Antibody variants against an aromatic surface of horse seminal plasma protein HSP-1

The surface of horse seminal plasma protein HSP-1 covered by this antibody Fv combines tyrosines and tryptophans, mostly on strands, with loops bearing hydrophobic side chains and arginines. All structures here are predicted, and every effect on binding is computed from them rather than measured.

The target sequence is: DLQTTGADHSATVNPDQQLIMTKHSATVTPENKCVFPFNYRGYRYYDCTRTDSFYRWCSLTGTYSGSWKYCAATDYAKCAFPFVYRGQTYDRCTTDGSLFRISWCSVTPNYDHHGAWKYC

The starting heavy and light variable domains are: VH: EVQLVQSGAEVKKPGSSVKVSCKASGGTFSDSVISWVRQAPGQGLEWMGVIYLLLDTTNYAQKFQGRVTITADESTSTAYMELSSLRSEDTAVYYCARAHHPGKDGPSWGQGTLVTVSS VL: NFMLTQPHSVSESPGKTVTISCTRSSGSIGSGSVQWYQQRPGSAPTTVIYEYDKRPSGVPDRFSGSIDSSSNSASLTISGLKTEDEADYYCQSVDGSSRVMVFGGGTKLTVL

Predicted complex (target, then binder):
């Protein structure tokens, strides 16, 4: 609605839209879990994102419908082992493909298809 | 393929600073590892530092620590390198180089930005 | 940190094969991936080899890379030399402990 329109091309952010977001956030308990992947404004997310936010957040449903939370350390996606990268199977973090030799992993079983990863 | 377009040549006086931009198109900007590399006339390539976009962190070559600042703006897919306290030996072509993490086709290079420091 | 040593210049005739060496002074050549860059006069560098032996899309297969642990070196091999291969070539690796990039001094390839 207005919130979504504002993120696209709208110049206005209604304070009531801020309160509506706060209400939806306030009804979500701290124990609710991030759902990965989630869809938000036409894009699919496999981990917490800063899209439209100063801090990383996640949806609490597979398709965003107003339920969300800021991510704590335990909310971020975890390495998925085994995972496929460049057609090879990895059972652990790797430095393959890392220019500066920093260990990483896929957060899905198939990096080649989903492109979702994190540093280890 | 990712393309990197850098800002235009600059002429600077000693003691001033310069800020060079590097706009990326194509690929996912947040997956970028962007280095800045300079080349003085007739000389080889010299690494200055790097920004890891996903980590929002930087690492600088010891020679430039304290004078160089590398930043990025995700909303414009643009990386910046600012070098302060310029001296004549800072006259060089400054390149940005972007690598997709994890690797895909190795680093791509910008066209270079000539910075001339003269009195 | 370590140094990467390249010959200052090499030359060879069109159609022949040239190999440019890149020797690492300390630590294993295998501990930081090796890239090779081509720089023609007046132009930005371009990547011809990454991760020791991989070619980016569009780089002809006459460019190949290798490493040799016994000499602690990487090599760029260009077969079927063409006059357009005349350029400066740089190897580059990473110091794994300090996470800094290290370039070789560059090799001027002349195609006679």
């Amino acid at each position: 609605d207005l919130q979504t329109t504002g993120a696209d091309h709208s110049a206005t952010v209604n304070p009531d839209q801020q309160l509506i977001m706060t209400k939806h956030s306030a009804t979500v308990t701290p124990e609710n879990k991030c759902v990965f992947p989630f869809n938000y404004r036409g894009y699919r997310y496999y981990d917490c994102t800063r899209t439209d936010s100063f801090y990383r957040w996640c949806s609490l449903t597979g398709t965003y419908s107003g339920s969300w939370k800021y991510c704590a350390a335990t909310d971020y996606a975890k390495c998925a082992f085994p995972f496929v990268y460049r057609g090879q199977t990895y059972d652990r973090c790797t430095t393959d493909g890392s220019l500066f030799r920093i260990s990483w992993c896929s957060v899905t079983p198939n990096y080649d298809h989903h492109g979702a990863w994190k540093y280890c | 393929e990712v393309q990197l377009v850098q800002s235009g040549a600059e002429v600077k006086k000693p003691g001033s600073s310069v800020k060079v931009s590097c706009k990326a198109s194509g690929g996912t900007f947040s997956d970028s590892v962007i280095s800045w590399v300079r080349q003085a006339p007739g000389q080889g390539l010299e690494w200055m530092g790097v920004i890891y976009l996903l980590l929002d962190t930087t690492n600088y070559a010891q020679k430039f620590q304290g004078r160089v600042t590398i930043t990025a703006d995700e909303s414009t897919s643009t990386a910046y390198m600012e070098l302060s306290s310029l001296r004549s030996e800072d006259t060089a072509v400054y390149y940005c180089a972007r690598a997709h993490h994890p690797g895909k086709d190795g680093p791509s290079w910008g066209q270079g930005t000539l910075v001339t420091v003269s009195s | 940190n370590f140094m990467l040593t390249q010959p200052h210049s090499v030359s060879e005739s069109p159609g022949k094969t040239v190999t440019i060496s890149c020797t690492r002074s300390s630590g294993s050549i295998g501990s930081g991936s090796v890239q090779w860059y081509q720089q023609r006069p007046g132009s930005a560098p371009t990547t011809v080899i990454y991760e020791y032996d991989k070619r980016p899309s569009g780089v002809p297969d006459r460019f190949s890379g290798s490493i040799d642990s016994s000499s602690n070196s990487a090599s760029l091999t260009i077969s079927g030399l063409k006059t357009e291969d005349e350029a400066d070539y740089y190897c580059q690796s990473v110091d794994g402990s300090s996470r800094v990039m290290v370039f070789g001094g560059g090799t001027k390839l002349t195609v006679l």

Numbering is sequential along each chain, and residues marked heavy or light belong to the antibody. Each trial is compared with the incumbent, the best design so far, which is initially the starting design.

Trial 1, phenylalanine in place of heavy His101, scores below the incumbent. In the third heavy loop, the histidine lies against target Ser98, Trp117 and Tyr119, and its backbone hydrogen-bonds to Trp117. The variant cannot be placed reliably, so a need for the smaller, polar ring is only an inference.

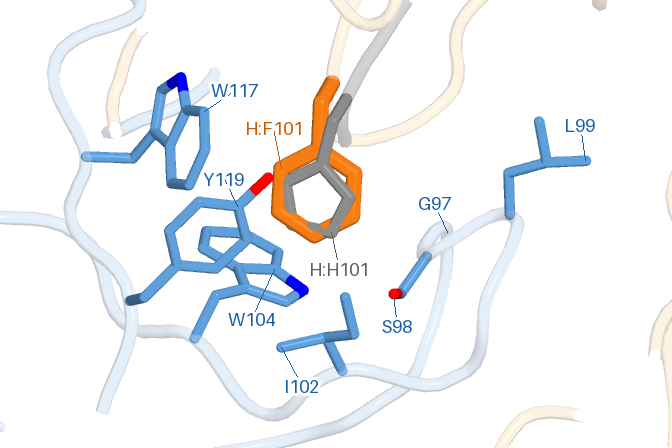
Phenylalanine (orange) in place of heavy His101 (gray), with target residues in blue, including Ser98, Trp117 and Tyr119. These views use one predicted model apiece and draw its polar contacts as dashes; only those that persist from model to model count as bonds in the text.

Trial 2 combines serine in place of heavy Gly103, aspartate in place of light Lys54 and phenylalanine in place of light Met101, and is predicted to be severely damaging. The glycine backbone hydrogen-bonds to target Tyr85, Arg86 and Gly97, the lysine adjoins Arg86, and the methionine touches Leu99 and Phe100. No dependable complex emerges, but a side chain at the glycine might obstruct that close approach.

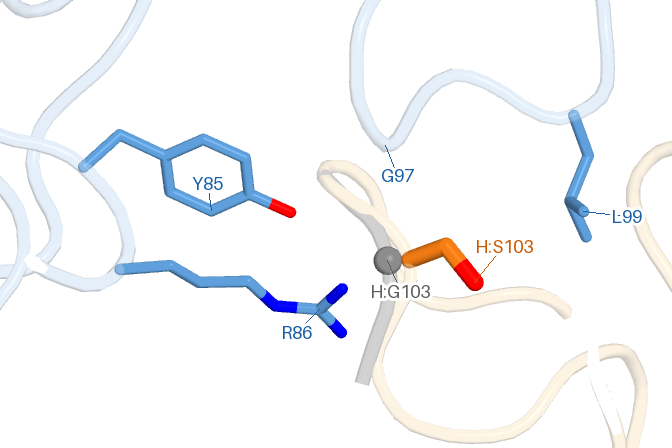
Serine in place of heavy Gly103, with target Tyr85, Arg86 and Gly97.

Trial 3, serine in place of heavy Thr57 and threonine in place of heavy Pro102, is predicted to weaken binding. Heavy Thr57 has no consistent partner, whereas the proline rests among target Tyr85, Trp104, Tyr111 and Trp117. A branched residue may fit poorly there, although the variant's placement is uncertain.

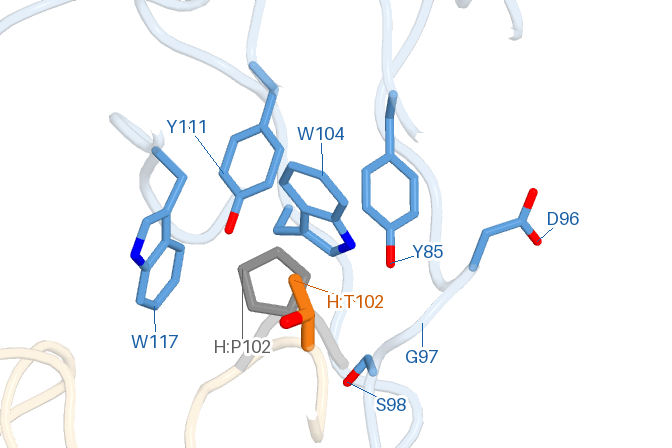
Threonine in place of heavy Pro102, with target Tyr85, Trp104, Tyr111 and Trp117.

In trial 4, leucine in place of light Val100 probably scores below the incumbent. Either side chain only grazes target Phe100. Contacts shift elsewhere, and heavy Asp56 loses its salt bridge to target Arg50, but nothing local explains the result.

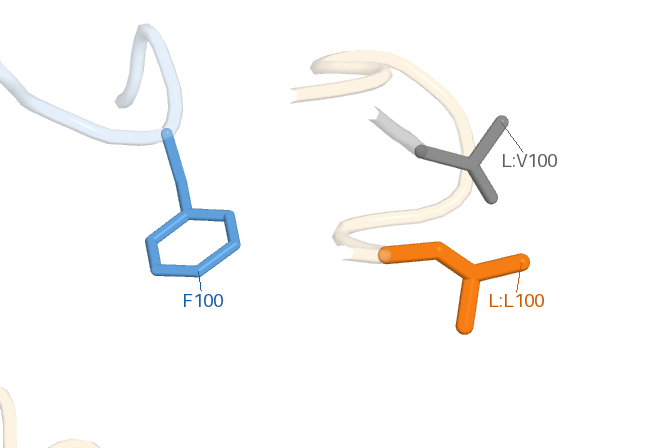
Leucine in place of light Val100, with target Phe100.

Trial 5 brings phenylalanine in place of heavy Tyr52, aspartate in place of heavy His100 and tyrosine in place of light Ser33, and scores far above the incumbent. In the first light loop, the serine only brushes target Leu99 and Arg101, while the tyrosine lies along Gly97, Ser98 and Arg101 and hydrogen-bonds to the Gly97 backbone. Heavy Phe52 retains contact with target Phe100 and Ile102, and heavy position 100 gives up a marginal contact with Tyr111. The tyrosine's reach is a plausible cause, though it is not tested alone. All three mutations are carried forward.

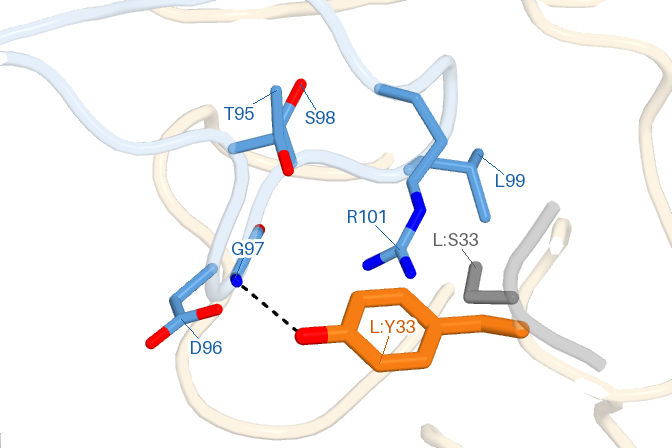
Tyrosine in place of light Ser33, with target Gly97, Ser98, Leu99 and Arg101.

With asparagine in place of heavy Asp31, methionine in place of light Ser31 and asparagine in place of light Tyr33, trial 6 scores slightly below the incumbent. Heavy Asn31 still touches target Trp117 but lacks the aspartate's hydrogen bond. Light Asn33 trades the ring's contacts with target Gly97 and Ser98 for hydrogen bonds to the Ser98 and Leu99 backbone, and the light Met31 backbone bonds to Arg101. These gains may partly offset the losses.

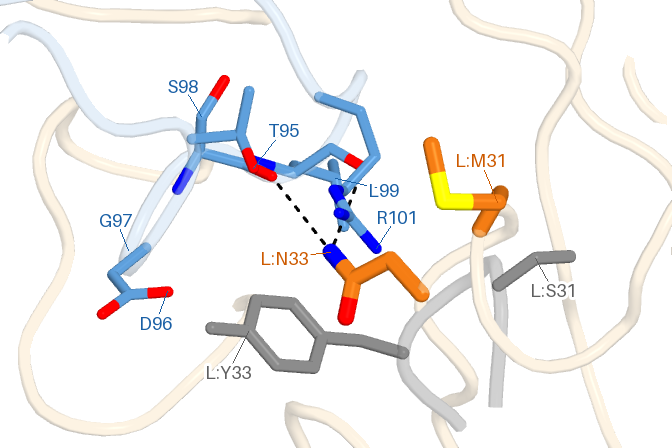
Asparagine in place of light Tyr33 and methionine in place of light Ser31, with target Gly97, Ser98, Leu99 and Arg101.

Trial 7, phenylalanine in place of heavy Leu55 and glutamate in place of light Lys54, gives a variant much less likely to bind, by the model. The leucine meets target Tyr119, and the lysine sits near the similarly charged Arg86. Reversing that charge should ease repulsion, but without a reliable complex the cause remains unresolved.

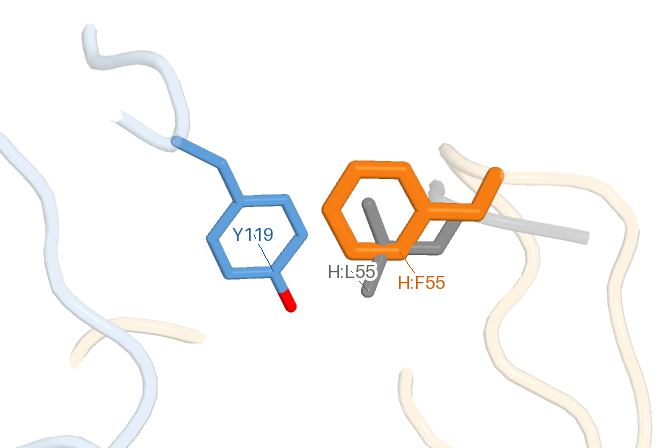
Phenylalanine in place of heavy Leu55, with target Tyr119.

Trial 8 puts histidine in place of heavy Asp31, methionine in place of heavy Phe52 and valine in place of light Met101, and is predicted to be damaging. Each position keeps its partners, but heavy Val33 loses target Phe100 and light Arg99 moves from Ile102 to Phe100. This suggests a poorer fit around the target's hydrophobic loop.

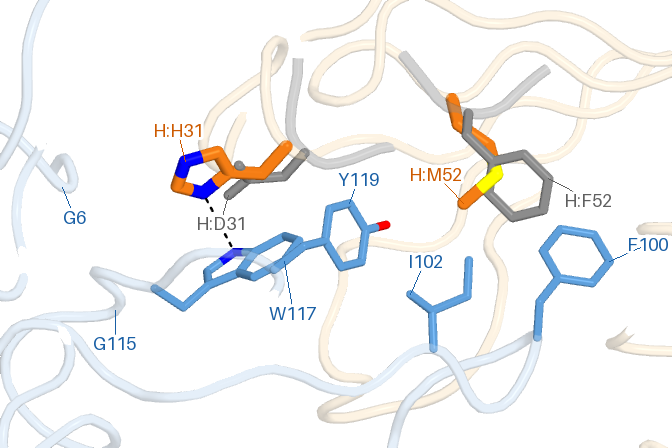
Methionine in place of heavy Phe52 and histidine in place of heavy Asp31, with target Phe100, Ile102 and Trp117.

In trial 9, glycine in place of heavy Pro102 is predicted to strengthen binding. The proline's contacts with aromatic rings give way to backbone hydrogen bonds with target Tyr85 and Arg86, while heavy His101 switches its backbone bond from Trp117 to Tyr111. Glycine's flexibility may let the main chain settle against these partners. The mutation joins the incumbent.

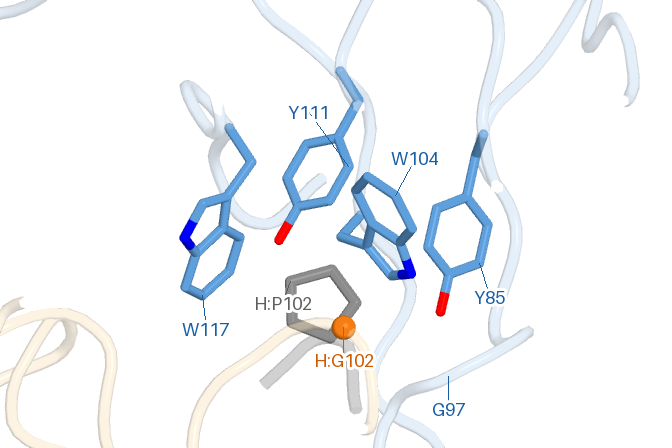
Glycine in place of heavy Pro102, with target Tyr85, Trp104, Tyr111 and Trp117.

Trial 10, with phenylalanine in place of heavy Val50, aspartate in place of light Tyr52 and histidine in place of light Val94, scores below the incumbent. The aspartate gains a salt bridge to target Arg101, and both replacements for valine still touch Phe100. However, heavy Phe52 loses target Ile102 and heavy Leu54 loses Tyr119, so the added rings may displace neighbouring contacts.

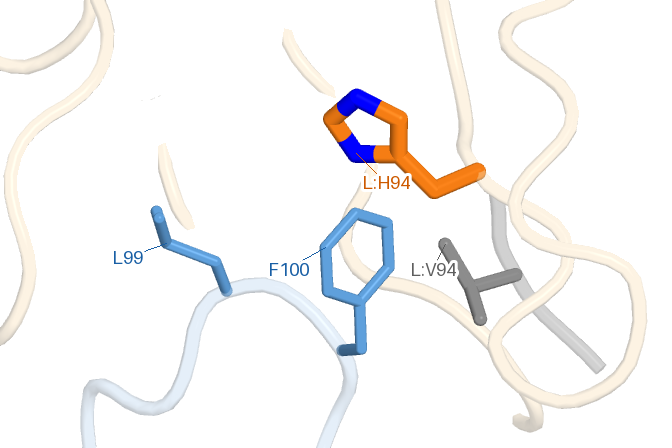
Histidine in place of light Val94, with target Leu99 and Phe100.

Trial 11 introduces asparagine in place of light Ser31, tryptophan in place of light Glu51 and threonine in place of light Tyr52, and is predicted to weaken binding greatly. The tryptophan lies against target Arg86 and Gly97 but cannot reproduce the glutamate's salt bridge to Arg86, and light Tyr33 no longer rests on Gly97 and Arg101. The other two positions make little contact in either form, so lost charge and added bulk at light 51 are the likeliest causes.

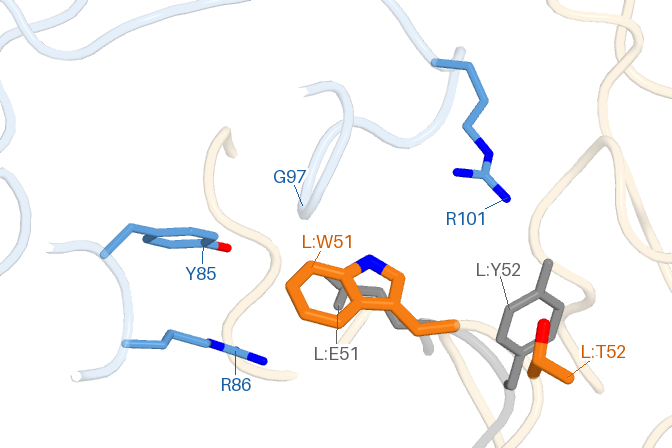
Tryptophan in place of light Glu51 and threonine in place of light Tyr52, with target Arg86, Gly97 and Arg101.

Glutamate in place of heavy Leu54, in trial 12, is predicted to be tolerated, scoring about level with the incumbent. It keeps the leucine's contacts with target Trp117 and Tyr119 and adds a hydrogen bond to Gln3, but approaches the negatively charged Asp1. These effects may cancel, and the incumbent stands.

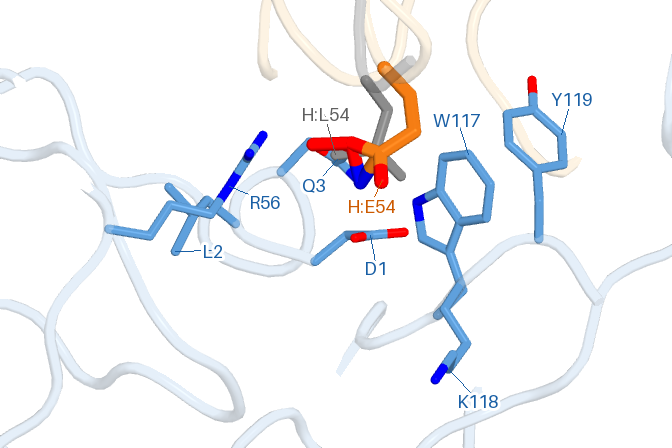
Glutamate in place of heavy Leu54, with target Asp1, Gln3, Trp117 and Tyr119.

Trial 13, valine in place of heavy Gly103 and arginine in place of light Met101, scores far below the incumbent. No trustworthy arrangement is predicted. Valine could disrupt the glycine's backbone bonds to target Arg86 and Gly97, while arginine would bring charge to a nonpolar contact with Phe100.

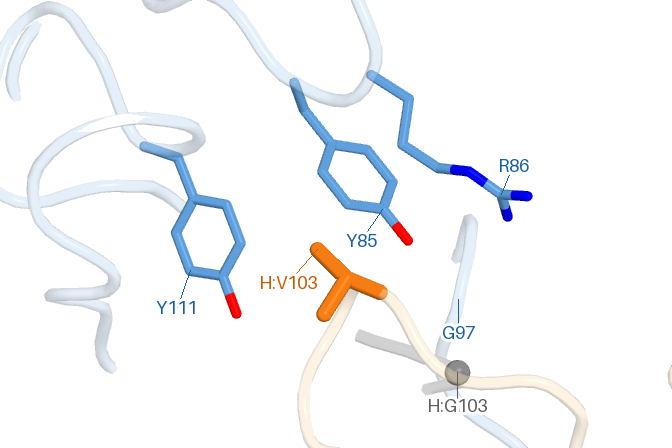
Valine in place of heavy Gly103, with target Tyr85, Arg86 and Gly97.

Trial 14 pairs methionine in place of heavy Leu54 with asparagine in place of heavy Leu55, and is predicted to be advantageous. In the second heavy loop, the methionine retains target Trp117 and Tyr119, and the asparagine retains Tyr119. Heavy Gly102 gains a backbone bond to target Gly97, but the local contacts do not explain the improvement. Both mutations are kept.

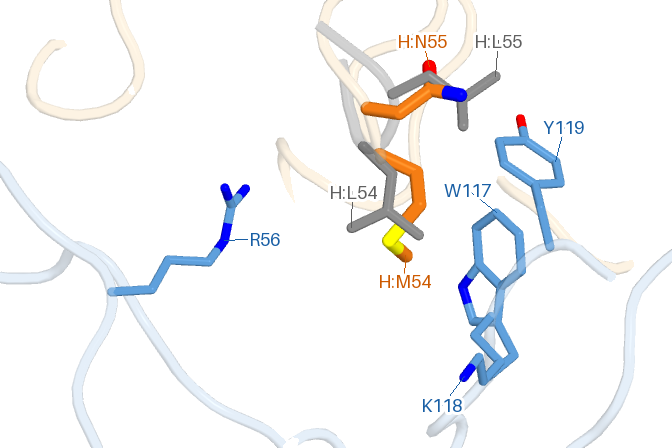
Methionine in place of heavy Leu54 and asparagine in place of heavy Leu55, with target Trp117 and Tyr119.

In trial 15, tyrosine in place of heavy His101 makes the antibody far less likely to bind, by the model. The tyrosine adds hydrogen bonds to target Ser98 and Tyr119, yet heavy Gly102 loses its backbone bonds to Tyr85, Arg86 and Gly97. The larger ring appears to dislodge its neighbour, a reading consistent with the phenylalanine result.

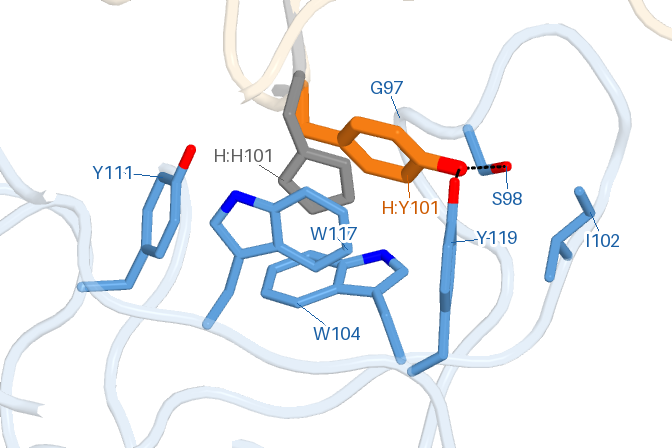
Tyrosine in place of heavy His101, with target Ser98, Trp104, Tyr111, Trp117 and Tyr119.

Trial 16 combines leucine in place of heavy Met54, asparagine in place of heavy Gly102 and glutamate in place of light Lys54, and scores below the incumbent. The leucine still meets target Trp117 and Tyr119, and the glutamate removes the like-charge pairing with Arg86 without forming a salt bridge. The asparagine backbone bonds to target Tyr111 instead of Tyr85, Arg86 and Gly97, an exchange that may account for the decline.

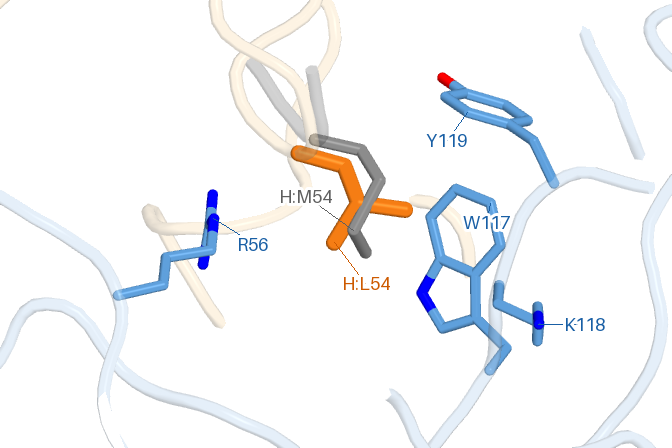
Leucine in place of heavy Met54, with target Arg56, Trp117 and Tyr119.

The best design overall is that of trial 14, which scores far above the start and has a confidently predicted interface. It carries heavy Phe52, Met54, Asn55, Asp100 and Gly102, together with light Tyr33.

Its sequences are: VH: EVQLVQSGAEVKKPGSSVKVSCKASGGTFSDSVISWVRQAPGQGLEWMGVIFLMNDTTNYAQKFQGRVTITADESTSTAYMELSSLRSEDTAVYYCARADHGGKDGPSWGQGTLVTVSS VL: NFMLTQPHSVSESPGKTVTISCTRSSGSIGSGYVQWYQQRPGSAPTTVIYEYDKRPSGVPDRFSGSIDSSSNSASLTISGLKTEDEADYYCQSVDGSSRVMVFGGGTKLTVL

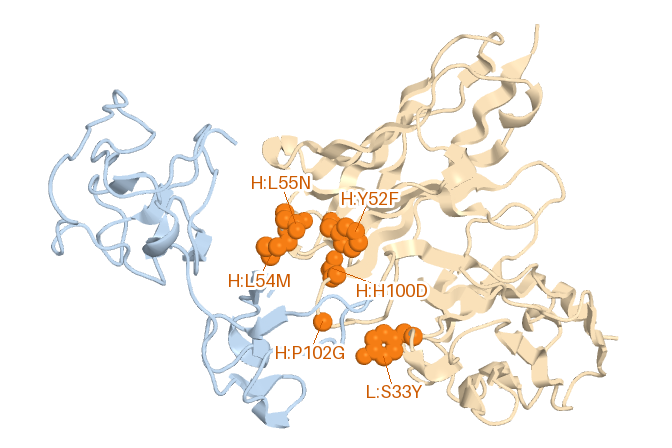
The whole final complex, with the target pale blue, the antibody pale orange and side chains that differ from the start as orange spheres.

Against this target, the predictions favor a third heavy loop that brings its backbone close to target Tyr85, Arg86 and Gly97. Glycine suits heavy 102 and probably 103, while histidine at heavy 101 fits among target Trp104, Tyr111 and Trp117. In the light chain, the favored designs have tyrosine at 33, lying along target Gly97, Ser98 and Arg101, and glutamate at 51, paired with Arg86, although both preferences rest on combined mutations.

Target Phe100 appears best served by the nonpolar set of heavy Val33, Val50 and Phe52 with light Val94 and Met101. Heavy Asp31 hydrogen-bonds to target Trp117, and heavy 54 accepts varied side chains against Trp117 and Tyr119, beside a modest residue such as asparagine at heavy 55. The predictions argue against larger rings at heavy 101 and, less directly, against added bulk or charge around target Phe100. They also disfavor new side-chain hydrogen bonds gained at the expense of the third heavy loop's backbone contacts.